Designing a minibinder against a bacterial DUF86 domain-containing protein

The target is a bacterial DUF86 domain-containing protein.

Target sequence: MKPNMPLDKDKYLNLTDDEVESIDQFLFRFSKLQDAIGEKLFKTILLYLEEKIENKPFIDILNKLEKLELLNDVVAWKELREDRNNLAHNYDDEPEETSEVINKLYSKKDLLISIYQQIKSYYLAKTKN

Starting binder sequence: ESVAERLMRLFVYDPGITLETLRRIREMSREERREFYRRLMRRLVEEDPEFRREFRYFFGFEDFDDFDEDYFDDDFYNNLAERFILRYILRRLQ

All structures and binding effects described here are computed, not measured.

The first mutant changes the binder's Phe58 to Tyr, Asp74 to Asn and Tyr77 to Phe. In the starting design, the initial parent, Phe58 rests against target Glu21 and Gln25, Asp74 pairs with target Arg84, and Tyr77 hydrogen-bonds to target Ser31 and Asp35. The replacements yield a binder predicted to grip far less firmly, with no reliable pose. Losing a charge and a bonding hydroxyl may explain this, but the effects cannot be separated.

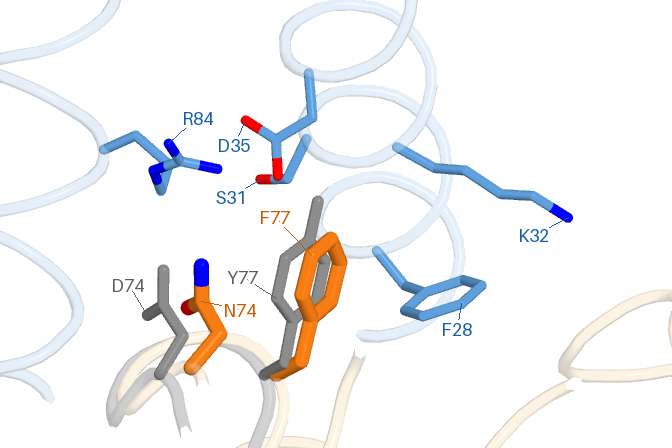
Tyr77 to Phe and Asp74 to Asn near target Ser31, Asp35 and Arg84, with old side chains gray, new ones orange and target residues blue. These views use one predicted model apiece and draw its polar contacts as dashes; the text counts only contacts that most of the models share.

Phe76 to Leu alters a binder ring that lies against target Leu27, Ser31, Arg84, Leu87 and Ala88. For predicted binding, the replacement is harmful. The model cannot place the mutant confidently; leucine probably fills less of this largely nonpolar patch.

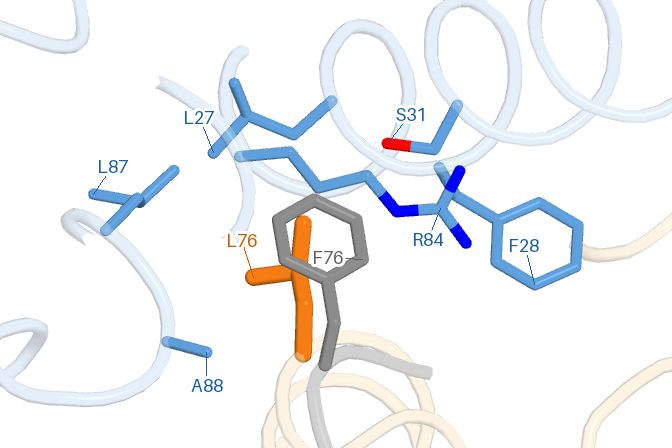
Phe76 to Leu beside target Leu27, Ser31, Arg84, Leu87 and Ala88.

Arg87 to Lys changes a binder residue that forms salt bridges with target Glu21 and Asp24. The mutant shows far poorer predicted binding and no dependable pose. The charge is preserved, so arginine's reach and branched tip likely matter for engaging both acids.

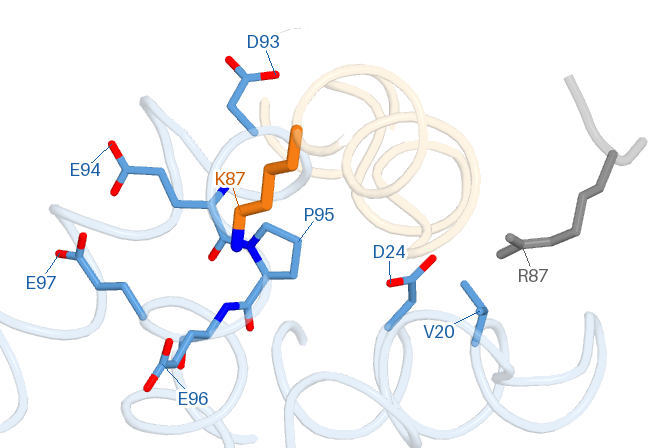
Arg87 to Lys, laid onto the parent's pose, near target Val20 and Asp24.

Arg6 to Asp, Arg30 to Pro and Phe76 to Asp come together. Binder Arg6 has no steady contact, Arg30 grazes target Ala88 and His89, and Phe76 covers the patch around target Leu87. Predicted affinity falls sharply, and the pose is uncertain. Burying an acid there is probably costly, and proline may also disturb its helix.

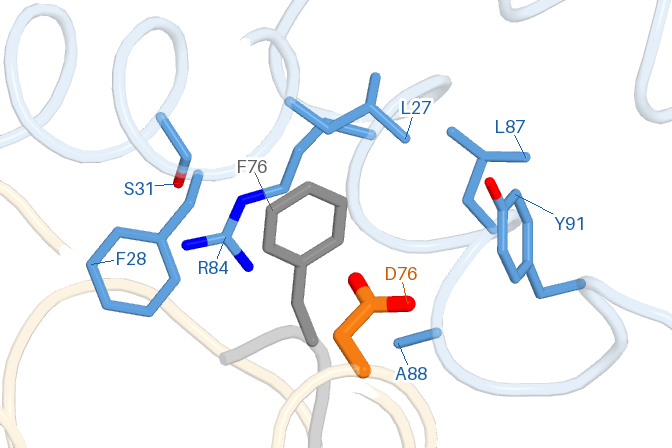
Phe76 to Asp, laid onto the parent's pose, beside target Leu27, Leu87 and Ala88.

Leu80 to Ile reshapes a binder side chain nestled against target Asp24, Leu27 and Phe28. Against the parent, the mutant is predicted to be about equivalent. Isoleucine touches the same residues, suggesting that either shape fits, although binder Arg83 loses its salt bridge to target Asp92. Leucine stays.

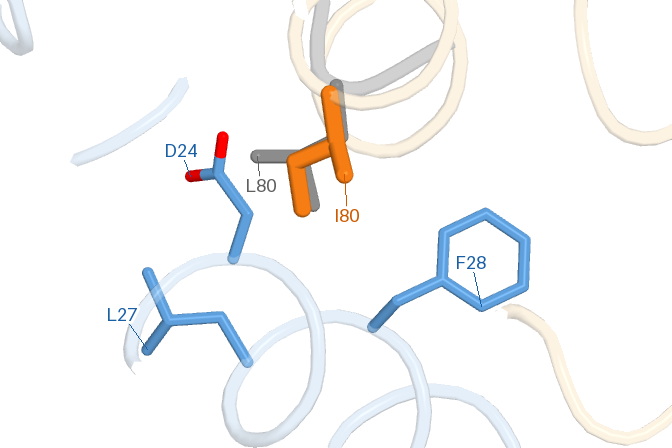
Leu80 to Ile against target Asp24, Leu27 and Phe28.

The next mutant combines Tyr57 to Gln, Phe59 to Trp and Asp75 to Phe. Binder Tyr57 makes a backbone hydrogen bond to target Arg29, Phe59 meets target Phe28, and Asp75 skims target Ala88 and His89. The set is computed to be strongly affinity-reducing. No trustworthy pose emerges, though tryptophan could be too bulky beside Phe28.

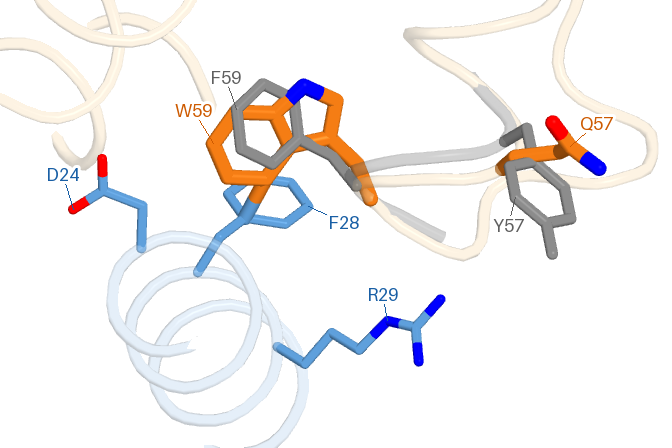
Phe59 to Trp and Tyr57 to Gln near target Asp24, Phe28 and Arg29.

Asp74 to Trp, Asp75 to Phe and Phe76 to Val rewrite a binder stretch that pairs with target Arg84, brushes His89 and covers Leu87 and Ala88. The result is expected to hold the target far less firmly. Its placement is unresolved, but losing the salt bridge and shrinking the nonpolar side chain at 76 are both plausible costs.

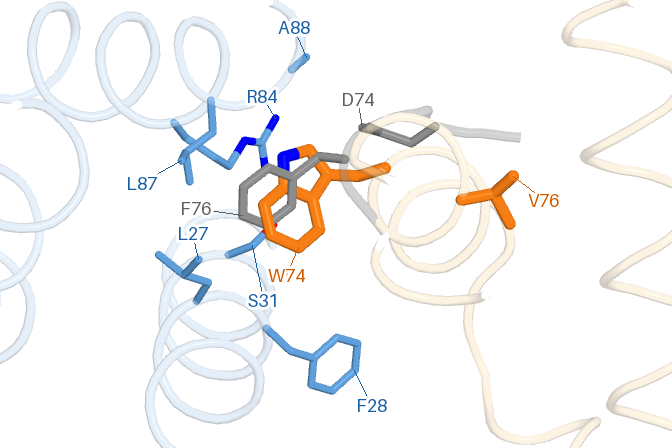
Asp74 to Trp and Phe76 to Val near target Arg84, Leu87 and Ala88.

Arg30 to Ile is joined by Phe58 to Glu and Phe61 to Tyr. Binder Arg30 is peripheral, Phe58 lies on target Glu21 and Gln25, and Phe61 on target Phe28 and Lys32. For modelled binding, the combination is very harmful, leaving no credible pose. Repulsion between the new glutamate and target Glu21 is one possible cause.

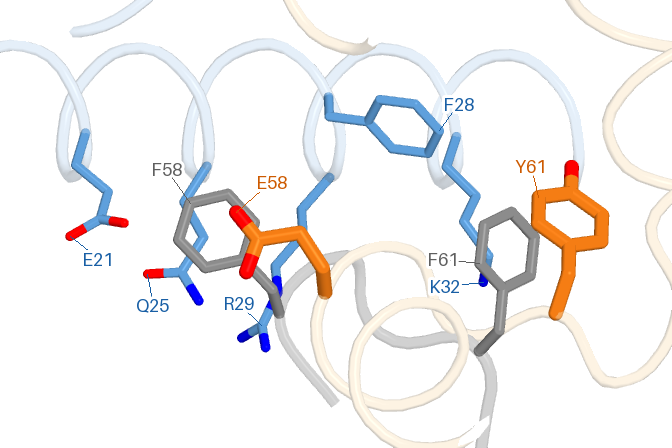
Phe58 to Glu and Phe61 to Tyr, laid onto the parent's pose, near target Glu21, Gln25, Phe28 and Lys32.

Arg30 to Glu, Phe59 to Tyr and Arg87 to His alter, respectively, the binder's light touch on target Ala88 and His89, a contact with Phe28, and the bridges to Glu21 and Asp24. The mutant shows much poorer predicted binding and cannot be placed reliably. Short, mostly neutral histidine is probably a poor substitute for arginine, though the other replacements may contribute.

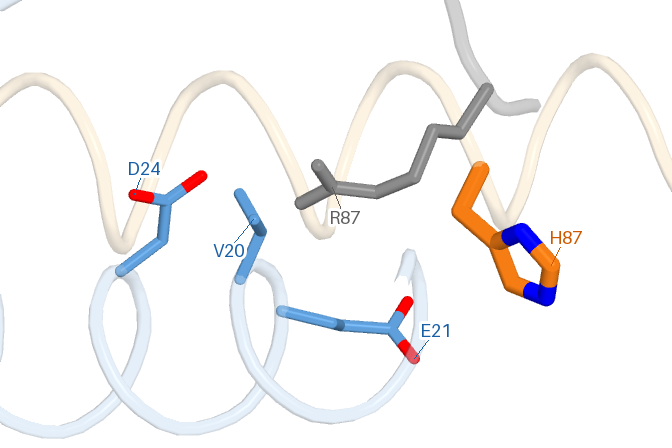
Arg87 to His, laid onto the parent's pose, near target Val20, Glu21 and Asp24.

Glu54 to Arg and Asp70 to Lys, at binder positions without steady contacts, accompany Phe76 to Leu on the patch around target Leu87. Predicted affinity rises, and this mutant becomes the parent. Lys70 pairs with target Glu39 and binder Arg91 with target Asp18, while Arg54 makes no lasting contact. Leu76 keeps target Arg84, Leu87 and Ala88 but gives up Leu27 and Ser31, and binder Gly60, Tyr77 and Asn79 lose hydrogen bonds. Since leucine alone scores as a loss, the charge reversals probably supply the gain, perhaps by complementing the target's acidic surface.

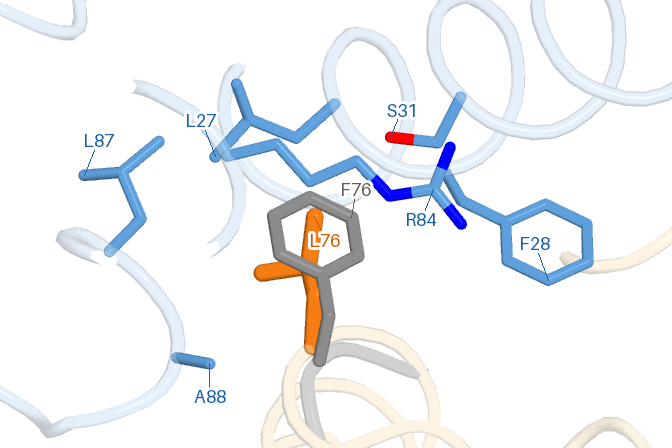
Phe76 to Leu among target Leu27, Ser31, Arg84, Leu87 and Ala88.

Phe58 to Asn, Tyr77 to Trp and Asn79 to His follow. Binder Phe58 now contacts target Glu21, Asp24 and Gln25, Tyr77 sits against target Phe28 and Ser31 while bonding to Asp35, and Asn79 just reaches target Ala88. Against the parent, the mutant is predicted to be far weaker, with no settled pose. Asparagine offers less packing surface and tryptophan lacks tyrosine's hydroxyl; either could matter.

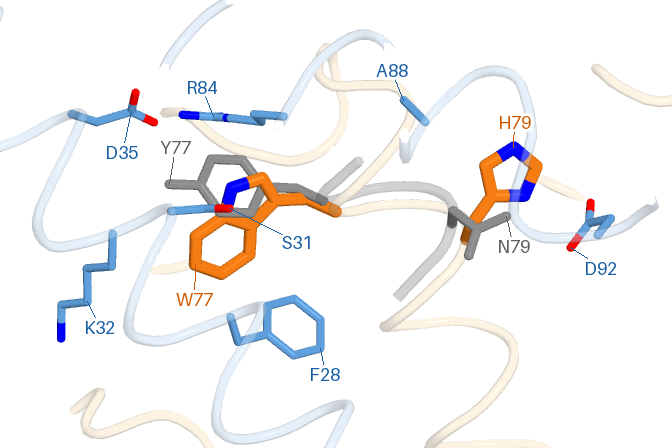
Tyr77 to Trp and Asn79 to His near target Phe28, Ser31, Asp35 and Ala88.

Arg39 to Glu reverses a binder charge that has no steady partner on the target. The replacement is computed to be roughly affinity-neutral and is not kept. Glutamate finds no partner either, consistent with a position outside the interface.

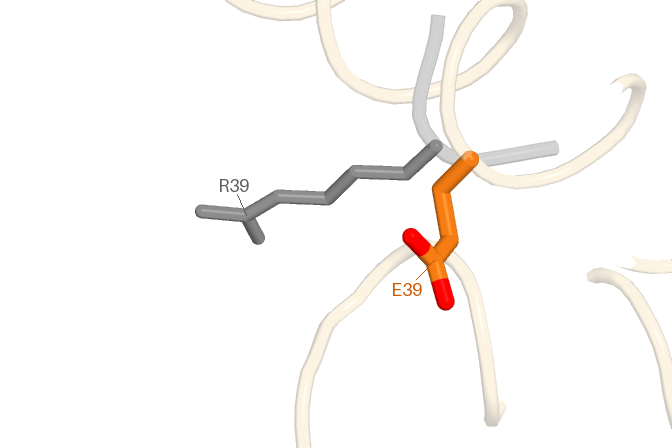
Arg39 to Glu, with no target residue close enough to draw.

Leu10 to Glu puts a charge in the binder's first helix, at another position without steady target contact. It yields a binder predicted to grip more firmly, which becomes the parent. Glu10 also stays off the target, while binder Arg87 gains contact with target Val20. The effect appears indirect, and the contacts do little to explain it.

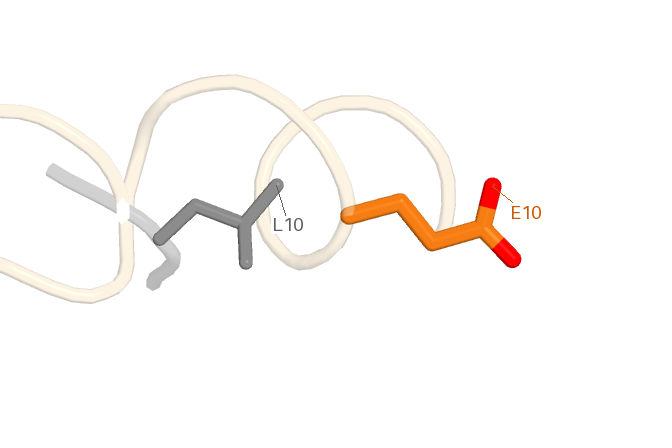
Leu10 to Glu, with the old binder laid onto the new pose and no target residue close enough to draw.

Phe58 to Met, Phe61 to Tyr and Leu80 to Phe change binder residues that together cover target Glu21, Asp24, Gln25, Leu27, Phe28 and Lys32. For predicted binding, the set is very harmful. Met58 loses Glu21 and a backbone bond to Gln25, Tyr61 trades its packing for a hydrogen bond to Lys32, and Phe80 loses Asp24. Binder Arg54 gains a bridge to target Glu21 and Tyr57 touches target Gln25, but Lys70 parts from target Glu39. The new contacts apparently cannot make up for the poorer fit.

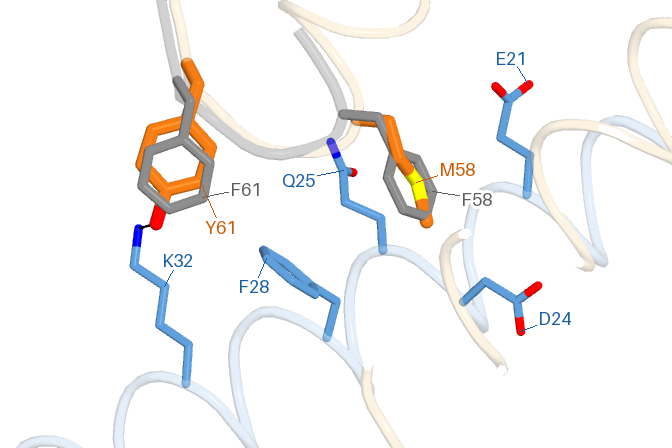
Phe58 to Met and Phe61 to Tyr near target Glu21, Gln25, Phe28 and Lys32.

Leu76 to Tyr, Arg83 to His and Phe84 to Asp all lie in one binder helix. Leu76 covers target Leu87 and Ala88, Arg83 bridges target Asp24 and Asp92 and bonds to Tyr91, and Phe84 grazes target Glu21. The mutant shows far poorer predicted binding and no convincing pose. Removing a positive charge and adding a negative one likely suits this acidic region badly, and tyrosine's share is unknown.

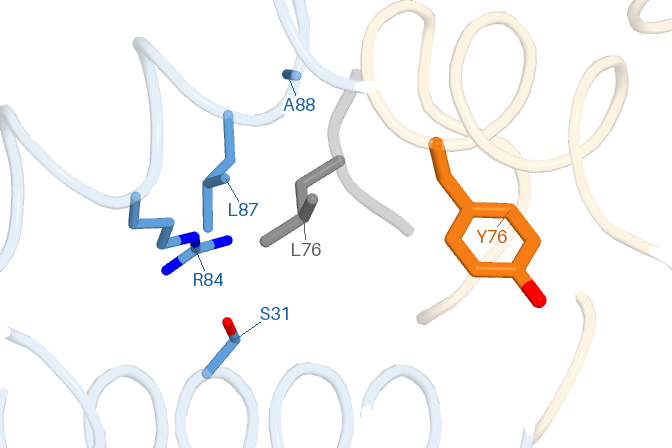
Leu76 to Tyr, laid onto the parent's pose, near target Arg84, Leu87 and Ala88.

Pro15 to Asp, Arg39 to Glu and Asp73 to Asn affect binder positions with no steady target contact. Predicted affinity rises, and all three pass into the new parent. None gains a contact itself, but binder Tyr77 regains its bond to target Ser31, Phe84 settles against target Glu21, and Arg87 bridges that same glutamate. An unfavorable approach of binder Asp74 to target Asp35 also disappears. A subtle repositioning may be responsible, with no single replacement clearly earning the credit.

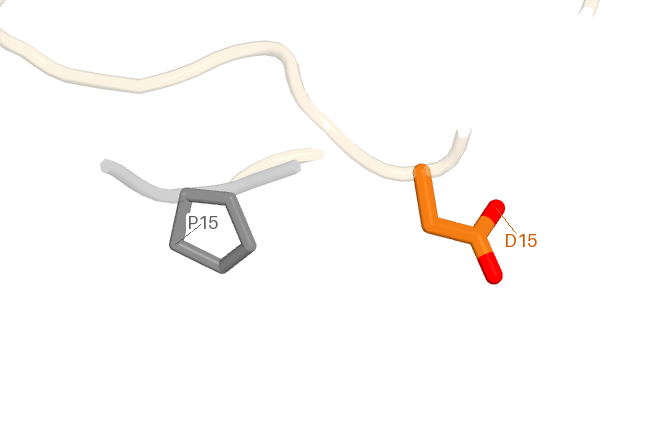
Pro15 to Asp, with the old binder laid onto the new pose and no target residue close enough to draw.

Arg87 to Lys returns on this parent, where the binder's arginine lies against target Val20 and bridges Glu21 and Asp24. The mutant is predicted to be weaker. Lysine only brushes Val20 and Asp24 and forms neither bridge, while binder Phe84 leaves target Glu21 and Tyr77 swaps its Ser31 bond for contact with target Lys32. Again, positive charge alone seems insufficient.

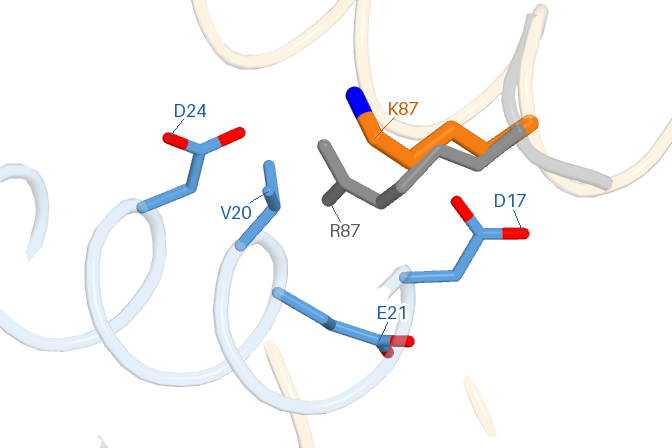
Arg87 to Lys near target Asp17, Val20, Glu21 and Asp24.

Asp75 to Pro changes a binder residue that lightly touches target Ala88 and His89. The replacement is computed to be about affinity-neutral and is not kept. Proline still grazes Ala88 and may be tolerated because it sits at the start of a helix. Binder Tyr77 makes the same swap from Ser31 to Lys32, suggesting that this side-chain bond is dispensable.

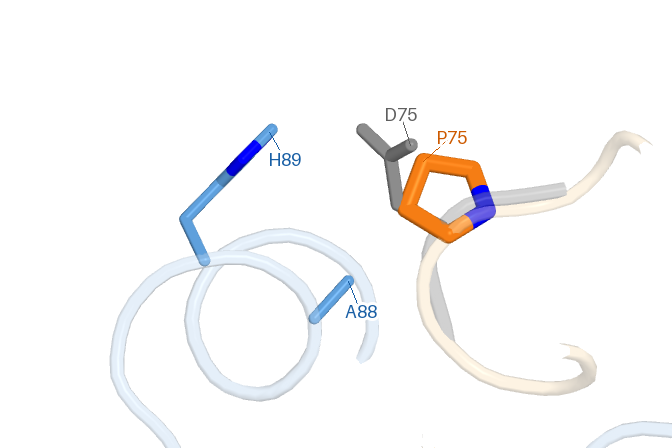
Asp75 to Pro beside target Ala88 and His89.

The best design carries Leu10 to Glu, Pro15 to Asp, Arg39 to Glu, Glu54 to Arg, Asp70 to Lys, Asp73 to Asn and Phe76 to Leu. It is predicted to bind far better than the starting design, with a confidently modelled interface. Of the changed residues, only Leu76 makes steady target contact in this model, where the Lys70 bridge does not persist.

Final binder sequence: ESVAERLMREFVYDDGITLETLRRIREMSREERREFYRELMRRLVEEDPEFRRRFRYFFGFEDFDDFDEKYFNDDLYNNLAERFILRYILRRLQ

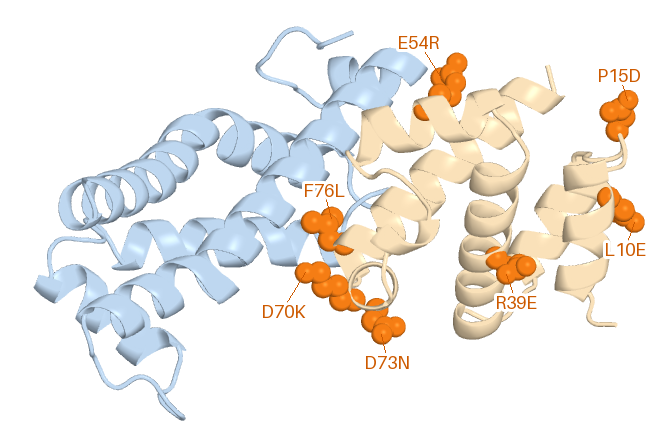
The final complex, with the target pale blue, the binder pale orange and side chains that differ from the start as orange spheres.

The predictions favor a binder that surrounds target Phe28 with nonpolar side chains, here Phe59, Phe61, Phe67, Tyr71, Tyr77 and Leu80, and meets the neighboring acids with arginines. Arg87, facing target Glu21 and Asp24, has the clearest support, with Arg83 reaching target Asp24 and Asp92 and Arg91 reaching target Asp18 and Glu21. Position 80 accepts leucine or isoleucine. Position 76 suits a nonpolar residue against target Leu87 and Ala88, with leucine favored only alongside the reversals at 54 and 70. The models also favor keeping Phe58 against target Gln25, Tyr77 bonded to target Asp35 and Asp74 paired with target Arg84, although these are tested only in combinations. They argue against lysine at 87, new acids facing the acidic or nonpolar patches, and replacing several interface residues at once, while leaving room for gains at positions away from the target.